Nanobody variants against a bacterial iron-sulfur cluster assembly accessory protein

The surface covered by the binder comprised one face of a helix near the target's N terminus, several neighbouring strands and a loop. Charged side chains along the helix bordered a patch of methionines and aromatic residues. The target was a bacterial iron-sulfur cluster assembly accessory protein, and the binder was a 124-residue nanobody. All structures and changes in binding were computed, and none was measured.

Target sequence: MLEITEKASEMVKDFLKDRDDIQAIRIMLSQGGCSGPALGMAVDEPHDNDQEFDDRGVKFVVEKSLYERAKPIKVDYVNSEMGSGFDITSNLPVQPSSCCSSCSC

Starting binder sequence: QVQLQESGGGLVQPGGSLRLSCAASGFTDGPSVMSWVRQAPGEGREWVSDIGSSTGRIFYADSVKGRFTIARDNVKNTLYLLMDSLKSDDTAVYYCARIDIYLEDGILTSREHWGQGTQVTVSS

Predicted starting complex, target first:
Amino acid sequence: MLEITEKASEMVKDFLKDRDDIQAIRIMLSQGGCSGPALGMAVDEPHDNDQEFDDRGVKFVVEKSLYERAKPIKVDYVNSEMGSGFDITSNLPVQPSSCCSSCSC
Amino acid sequence: QVQLQESGGGLVQPGGSLRLSCAASGFTDGPSVMSWVRQAPGEGREWVSDIGSSTGRIFYADSVKGRFTIARDNVKNTLYLLMDSLKSDDTAVYYCARIDIYLEDGILTSREHWGQGTQVTVSS
């Protein structure tokens, strides 16, 4: 349903180790501005309309309506020619184009 | 402010060994991953190994597993890559990288810092 790779999970856990105030990681559509929404990770608390997941010791929440459209979701950490970072793949039709932050970098 | 400086590259014969060093300075404490990445001529970058700052978890690419060893000296803020049993396919520029992981407006974000690279050539 929702998966995280071992490498990605260890990087998230490394981030969370000193942050006891974080309850869950939300998979959400973030507003990219330039080319439309893309999936991202944010810190949040679970809500009644969320689907909850626990994989490799990391707790995720996704709004149920988004989850039904996006499943299966995979959180990975990739090293590419364009840079390294978290990569979230899903069944959503994403628009892979530059946004303002990538244009300025 | 922030700097990564690689050293230890050079020319070696097949089957030889090298130790690469990466001195890090100007970084603040925080969650990060330190990595070695290499780029052979005319090819894309290939991830080699990484080590987490807090967990200490180590990962290797299959192409180097059993031959390379990553190590970190937290007192000297130095990352090492011990390369044994070198092959001609290991010829590349080796980069040290630090990937900081943080929140930006509540979004989990990473930022890369790269060194200038050190040349490793395996040839007779």

Numbering runs sequentially along each chain and follows no antibody scheme. Each trial was made on, and compared with, the working design, meaning the best variant up to that point.

Trial 1. It would seem from the prediction that Y102Q with L103F left affinity far lower. In CDR3, Leu103 had rested against target Phe15 and Val43, while Tyr102 only grazed Phe15. The variant could not be placed reliably on the target, so its contacts offered no explanation, and neither edit could be blamed alone.

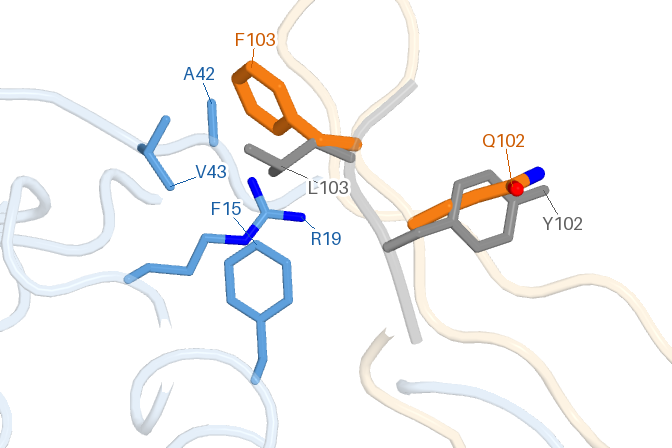
Y102Q and L103F, with old side chains in gray, new ones in orange, and target Phe15, Arg19, Ala42 and Val43 in blue. Dashes in these pictures mark polar contacts in a single prediction; the text follows the consensus of the predictions, so the two can differ.

Trial 2. Computed against the working design, S54K was positive for binding. In CDR2, Ser54 had hydrogen-bonded to target Asp14 and Lys17. Lysine gave up the side-chain bond to Asp14 and the backbone bond to Lys17, but kept the backbone bond to Asp14 and lay against both residues. Binder Ser53 and Thr55 also gained hydrogen bonds to Asp14. A long, positive side chain may have suited the surface around this aspartate, although no salt bridge appeared. The edit was carried forward.

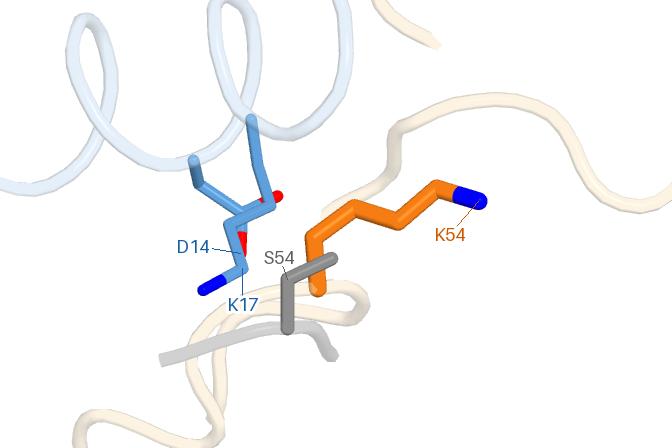
S54K with target Asp14 and Lys17.

Trial 3. With I99R swapped in, the nanobody was predicted to bind much like the working design. Ile99 in CDR3 had touched target Ser84. Arginine kept that contact, hydrogen-bonded to the Ser84 backbone and reached target Gly85. Losses elsewhere, including a bond from binder Ser53 to target Asp14, may have offset these gains, and the edit was not kept.

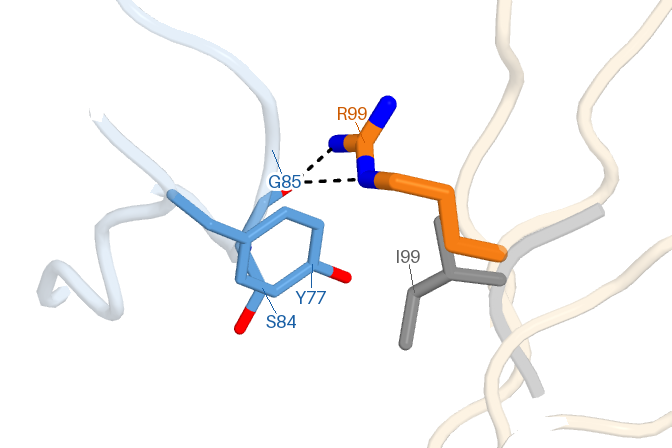
I99R with target Tyr77, Ser84 and Gly85.

Trial 4. In the presence of I101F, modelled binding appeared enhanced. Ile101 in CDR3 had contacted target Phe15 and Phe86, and phenylalanine reached target Tyr77 as well. Binder Leu108 also regained contact with Phe86. The larger ring probably filled this aromatic patch more completely, and the edit joined the working design.

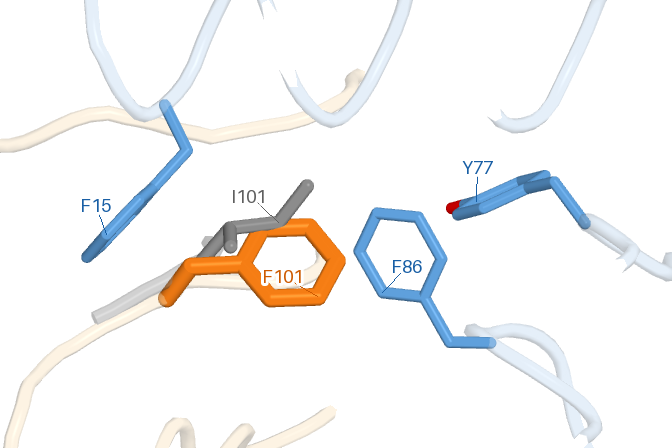
I101F with target Phe15, Tyr77 and Phe86.

Trial 5. Where F101L was made, predicted affinity slipped. Leucine still met target Phe15 but lost Tyr77 and Phe86, suggesting that hydrophobicity alone could not replace the ring's size and flat shape. The binder kept Phe101.

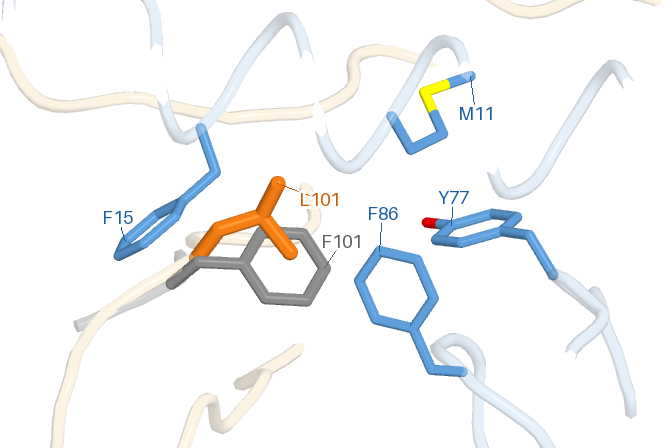
F101L with target Met11, Phe15, Tyr77 and Phe86.

Trial 6. R57H with L108W seemed to leave computed affinity much lower. At CDR2 position 57, histidine stayed against target Glu10 but lost arginine's salt bridge to Glu6. In CDR3, Trp108 retained leucine's backbone bond to target Met41 and its contacts with Phe15, Met41 and Phe86, and also reached Val12 and Ile25. The lost charge pair, crowding by the indole, or both could have been responsible. Both edits were dropped.

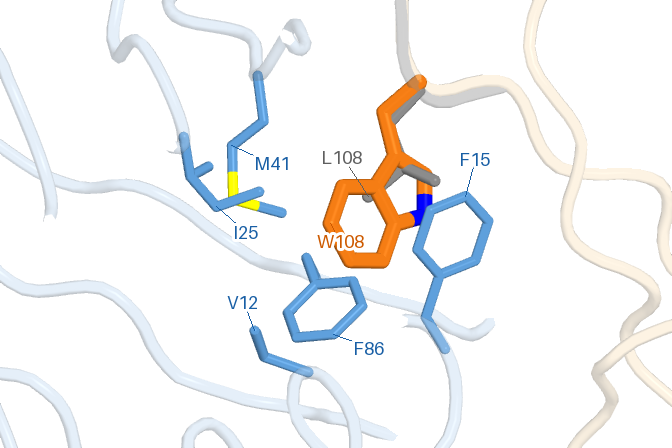
L108W with target Val12, Phe15, Ile25, Met41 and Phe86.

Trial 7. Relative to the working design, the computed outcome of G56N was flat for binding. Glycine and asparagine at this CDR2 position both only brushed target Asp14, consistent with a site at the rim of the interface. Glycine was retained.

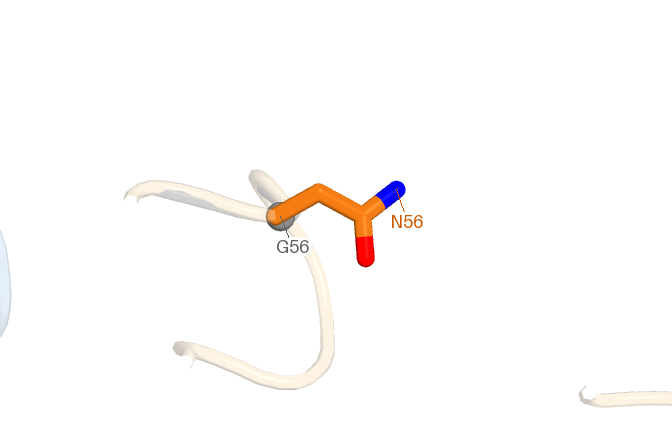
G56N, with no target residue near enough to be drawn.

Trial 8. Swapping in F59Q gave a far weaker predicted binder. Phe59 in CDR2 had lain across target Lys7, Glu10 and Met11, and no dependable binding arrangement emerged with glutamine. A polar amide was plausibly a poor substitute for a ring covering methionine and the aliphatic stems of charged residues. The edit was rejected.

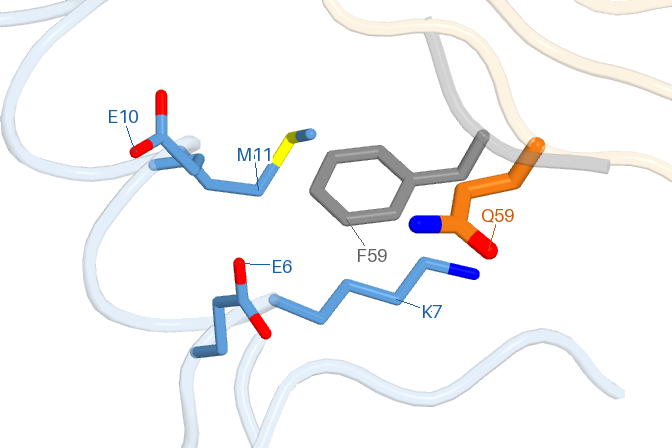
F59Q with target Glu6, Lys7, Glu10 and Met11.

Trial 9. With V33A present, predicted binding appeared diminished. Val33 in CDR1 had touched target Met11 and Tyr77, whereas alanine reached only Met11. The shorter side chain probably left this hydrophobic junction underfilled, and valine stayed.

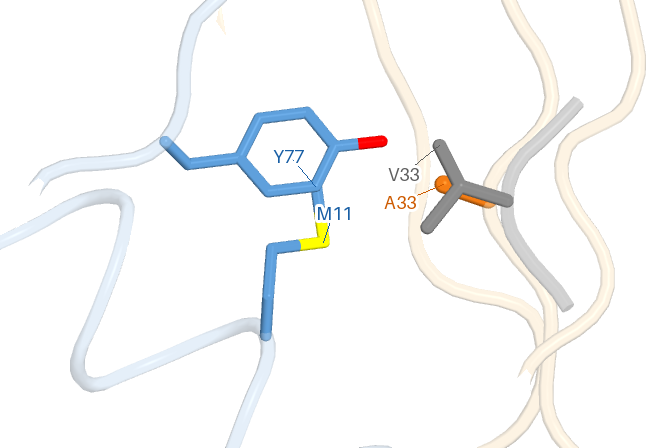
V33A with target Met11 and Tyr77.

Trial 10. Where F101V was made, modelled affinity fell steeply. Like leucine, valine kept target Phe15 and lost Tyr77 and Phe86, and this time binder Val33 also parted from Tyr77. The larger penalty was consistent with a still smaller side chain in the aromatic patch. The working design was unchanged.

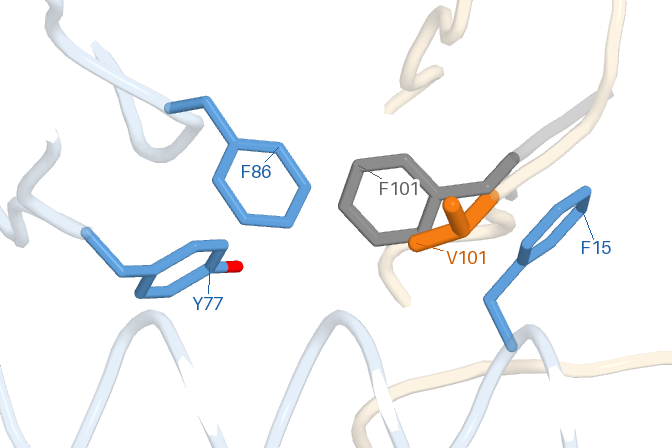
F101V with target Phe15, Tyr77 and Phe86.

Trial 11. It would seem that P31W left predicted affinity far lower. Tryptophan contacted target Phe15, as Pro31 in CDR1 had, but binder Phe101 lost its own contact with that residue. The indole may have disturbed the packing around Phe15, or the loop may have needed proline's rigidity. Proline was kept.

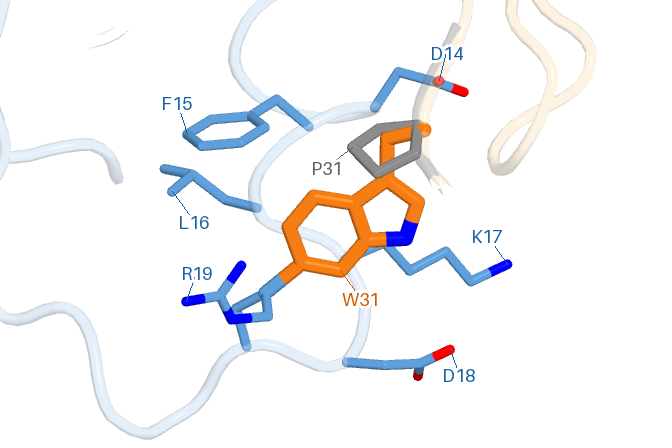
P31W with target Asp14, Phe15, Leu16, Lys17, Asp18 and Arg19.

Trial 12. Computed against the working design, I99R with T109R came out positive for binding. Arg99 again added a hydrogen bond to the backbone of target Ser84, while CDR3 position 109 had no persistent target contact before or after. Binder Asp50 gained a hydrogen bond to target Asn79 and binder Thr55 met target Lys17, although binder Phe101 lost target Tyr77. I99R alone had been neutral in an earlier background, and T109R was never tried alone, so neither could be given the credit. Both were carried forward.

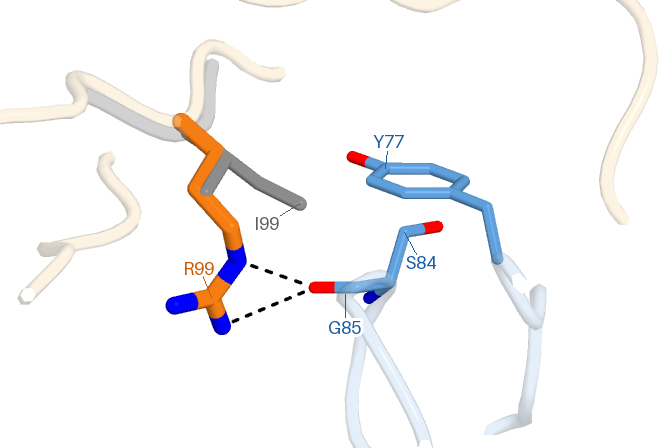
I99R with target Tyr77, Ser84 and Gly85.

Trial 13. With L103E swapped in, expected binding ended up about equal to that of the working design. Glutamate exchanged leucine's contacts with target Phe15 and Val43 for a salt bridge to target Arg19. The charge pair apparently compensated for the lost hydrophobic packing, and leucine remained.

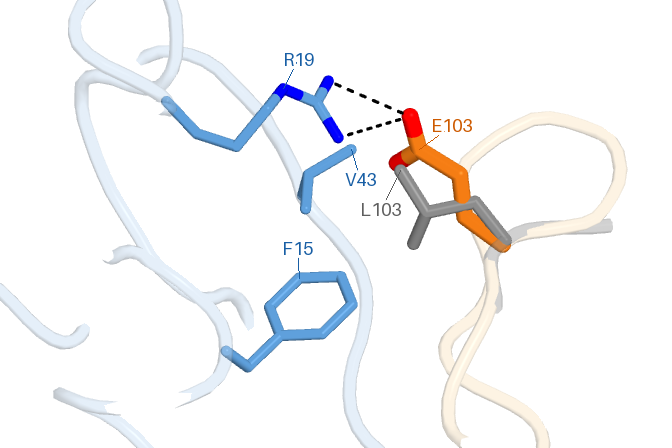
L103E with target Phe15, Arg19 and Val43.

Trial 14. In the presence of K54R, modelled binding appeared unaffected. Arginine reproduced lysine's backbone bond to target Asp14 and its packing against Asp14 and Lys17, suggesting that either long, basic side chain served. Lysine was retained.

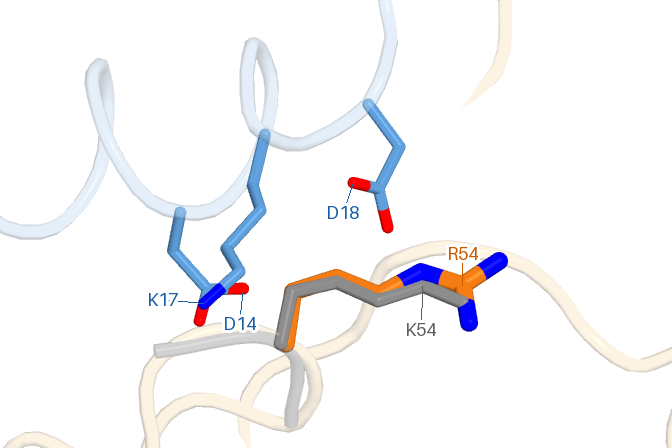
K54R with target Asp14, Lys17 and Asp18.

Trial 15. Where G56H was made, predicted affinity was preserved. Histidine, like glycine and asparagine, scarcely reached target Asp14, which probably explained the tolerance at this position. The edit was not adopted.

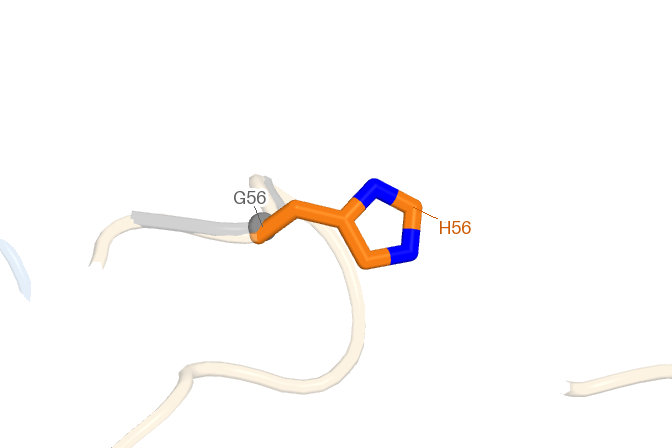
G56H, with no target residue close enough to be shown.

Trial 16. P31L seemed to leave computed affinity much lower. Leucine kept proline's contact with target Phe15 and added Asp14, but binder Asp50, Thr55 and Ile107 lost packing against target Lys7, Lys17 and Met28, respectively. As with tryptophan, a larger, less constrained residue may have shifted how the binder sat. The edit was discarded.

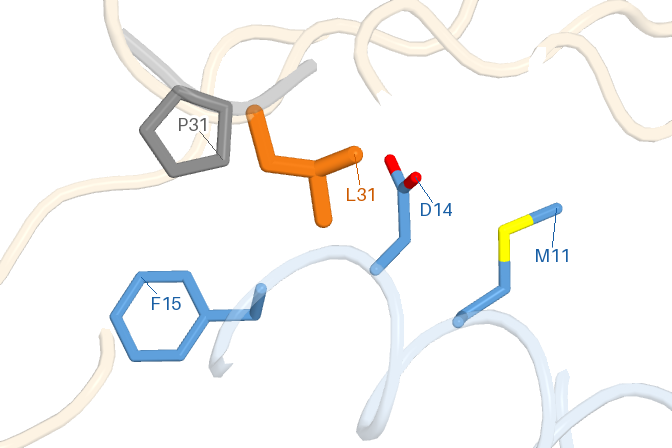
P31L with target Met11, Asp14 and Phe15.

Trial 17. Against the working design, K54P with F59V was computed to be strongly negative for binding. Binder Lys54 had engaged target Asp14 and Lys17, and binder Phe59 had covered target Lys7, Glu10 and Met11. The variant's placement was too uncertain for contacts to be assigned. Proline could have distorted CDR2 and valine could have left the helix uncovered, but the effects were not separated, and neither edit was kept.

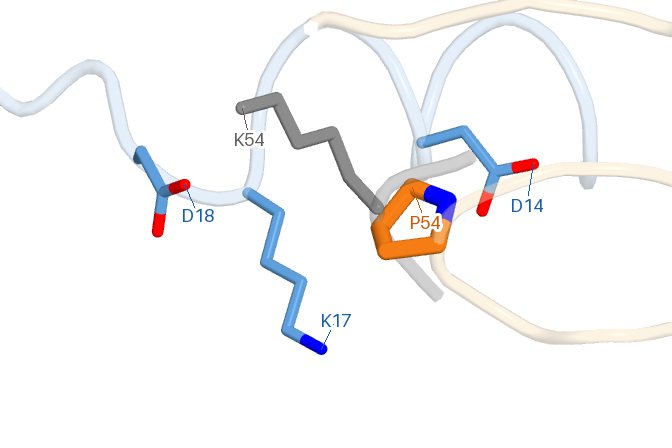
K54P with target Asp14, Lys17 and Asp18.

The best design overall came from trial 12 and carried S54K, I99R, I101F and T109R. Its interface was modelled with confidence, and its predicted binding was far better than that of the start.

Final binder sequence: QVQLQESGGGLVQPGGSLRLSCAASGFTDGPSVMSWVRQAPGEGREWVSDIGSKTGRIFYADSVKGRFTIARDNVKNTLYLLMDSLKSDDTAVYYCARRDFYLEDGILRSREHWGQGTQVTVSS

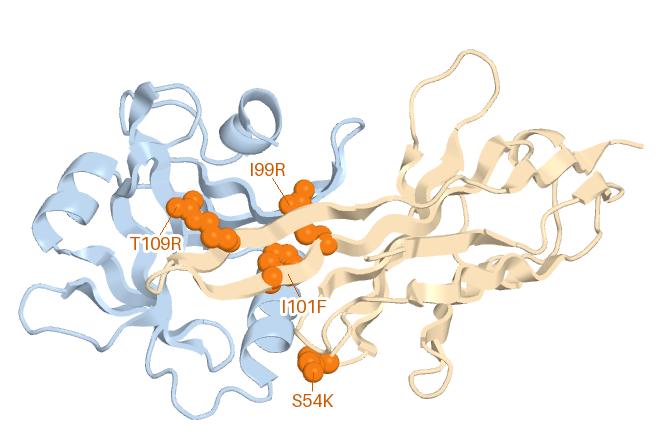
The final complex, with the target in pale blue, the binder in pale orange and side chains differing from the start as orange spheres.

The predictions favored close hydrophobic coverage of target Met11, Phe15, Tyr77 and Phe86. On the binder, this meant phenylalanine at 59 and 101, valine over alanine at 33, and proline at 31. Beside target Asp14 and Lys17, they favored lysine or arginine at binder position 54, and arginines at 99 and 109 were favored when introduced together. The best model also retained salt bridges from binder Asp50 and Arg57 to target Lys7 and Glu6, and backbone pairing of binder Gly106 and Leu108 with target Val43 and Met41, though none of these was tested in isolation. Binder position 56 tolerated both substitutions tried, and 103 accepted either hydrophobic packing or a salt bridge. The predictions weighed against smaller aliphatic residues at 101, bulky ones at 31, loss of the ring at 59, and the paired edits Y102Q with L103F and R57H with L108W.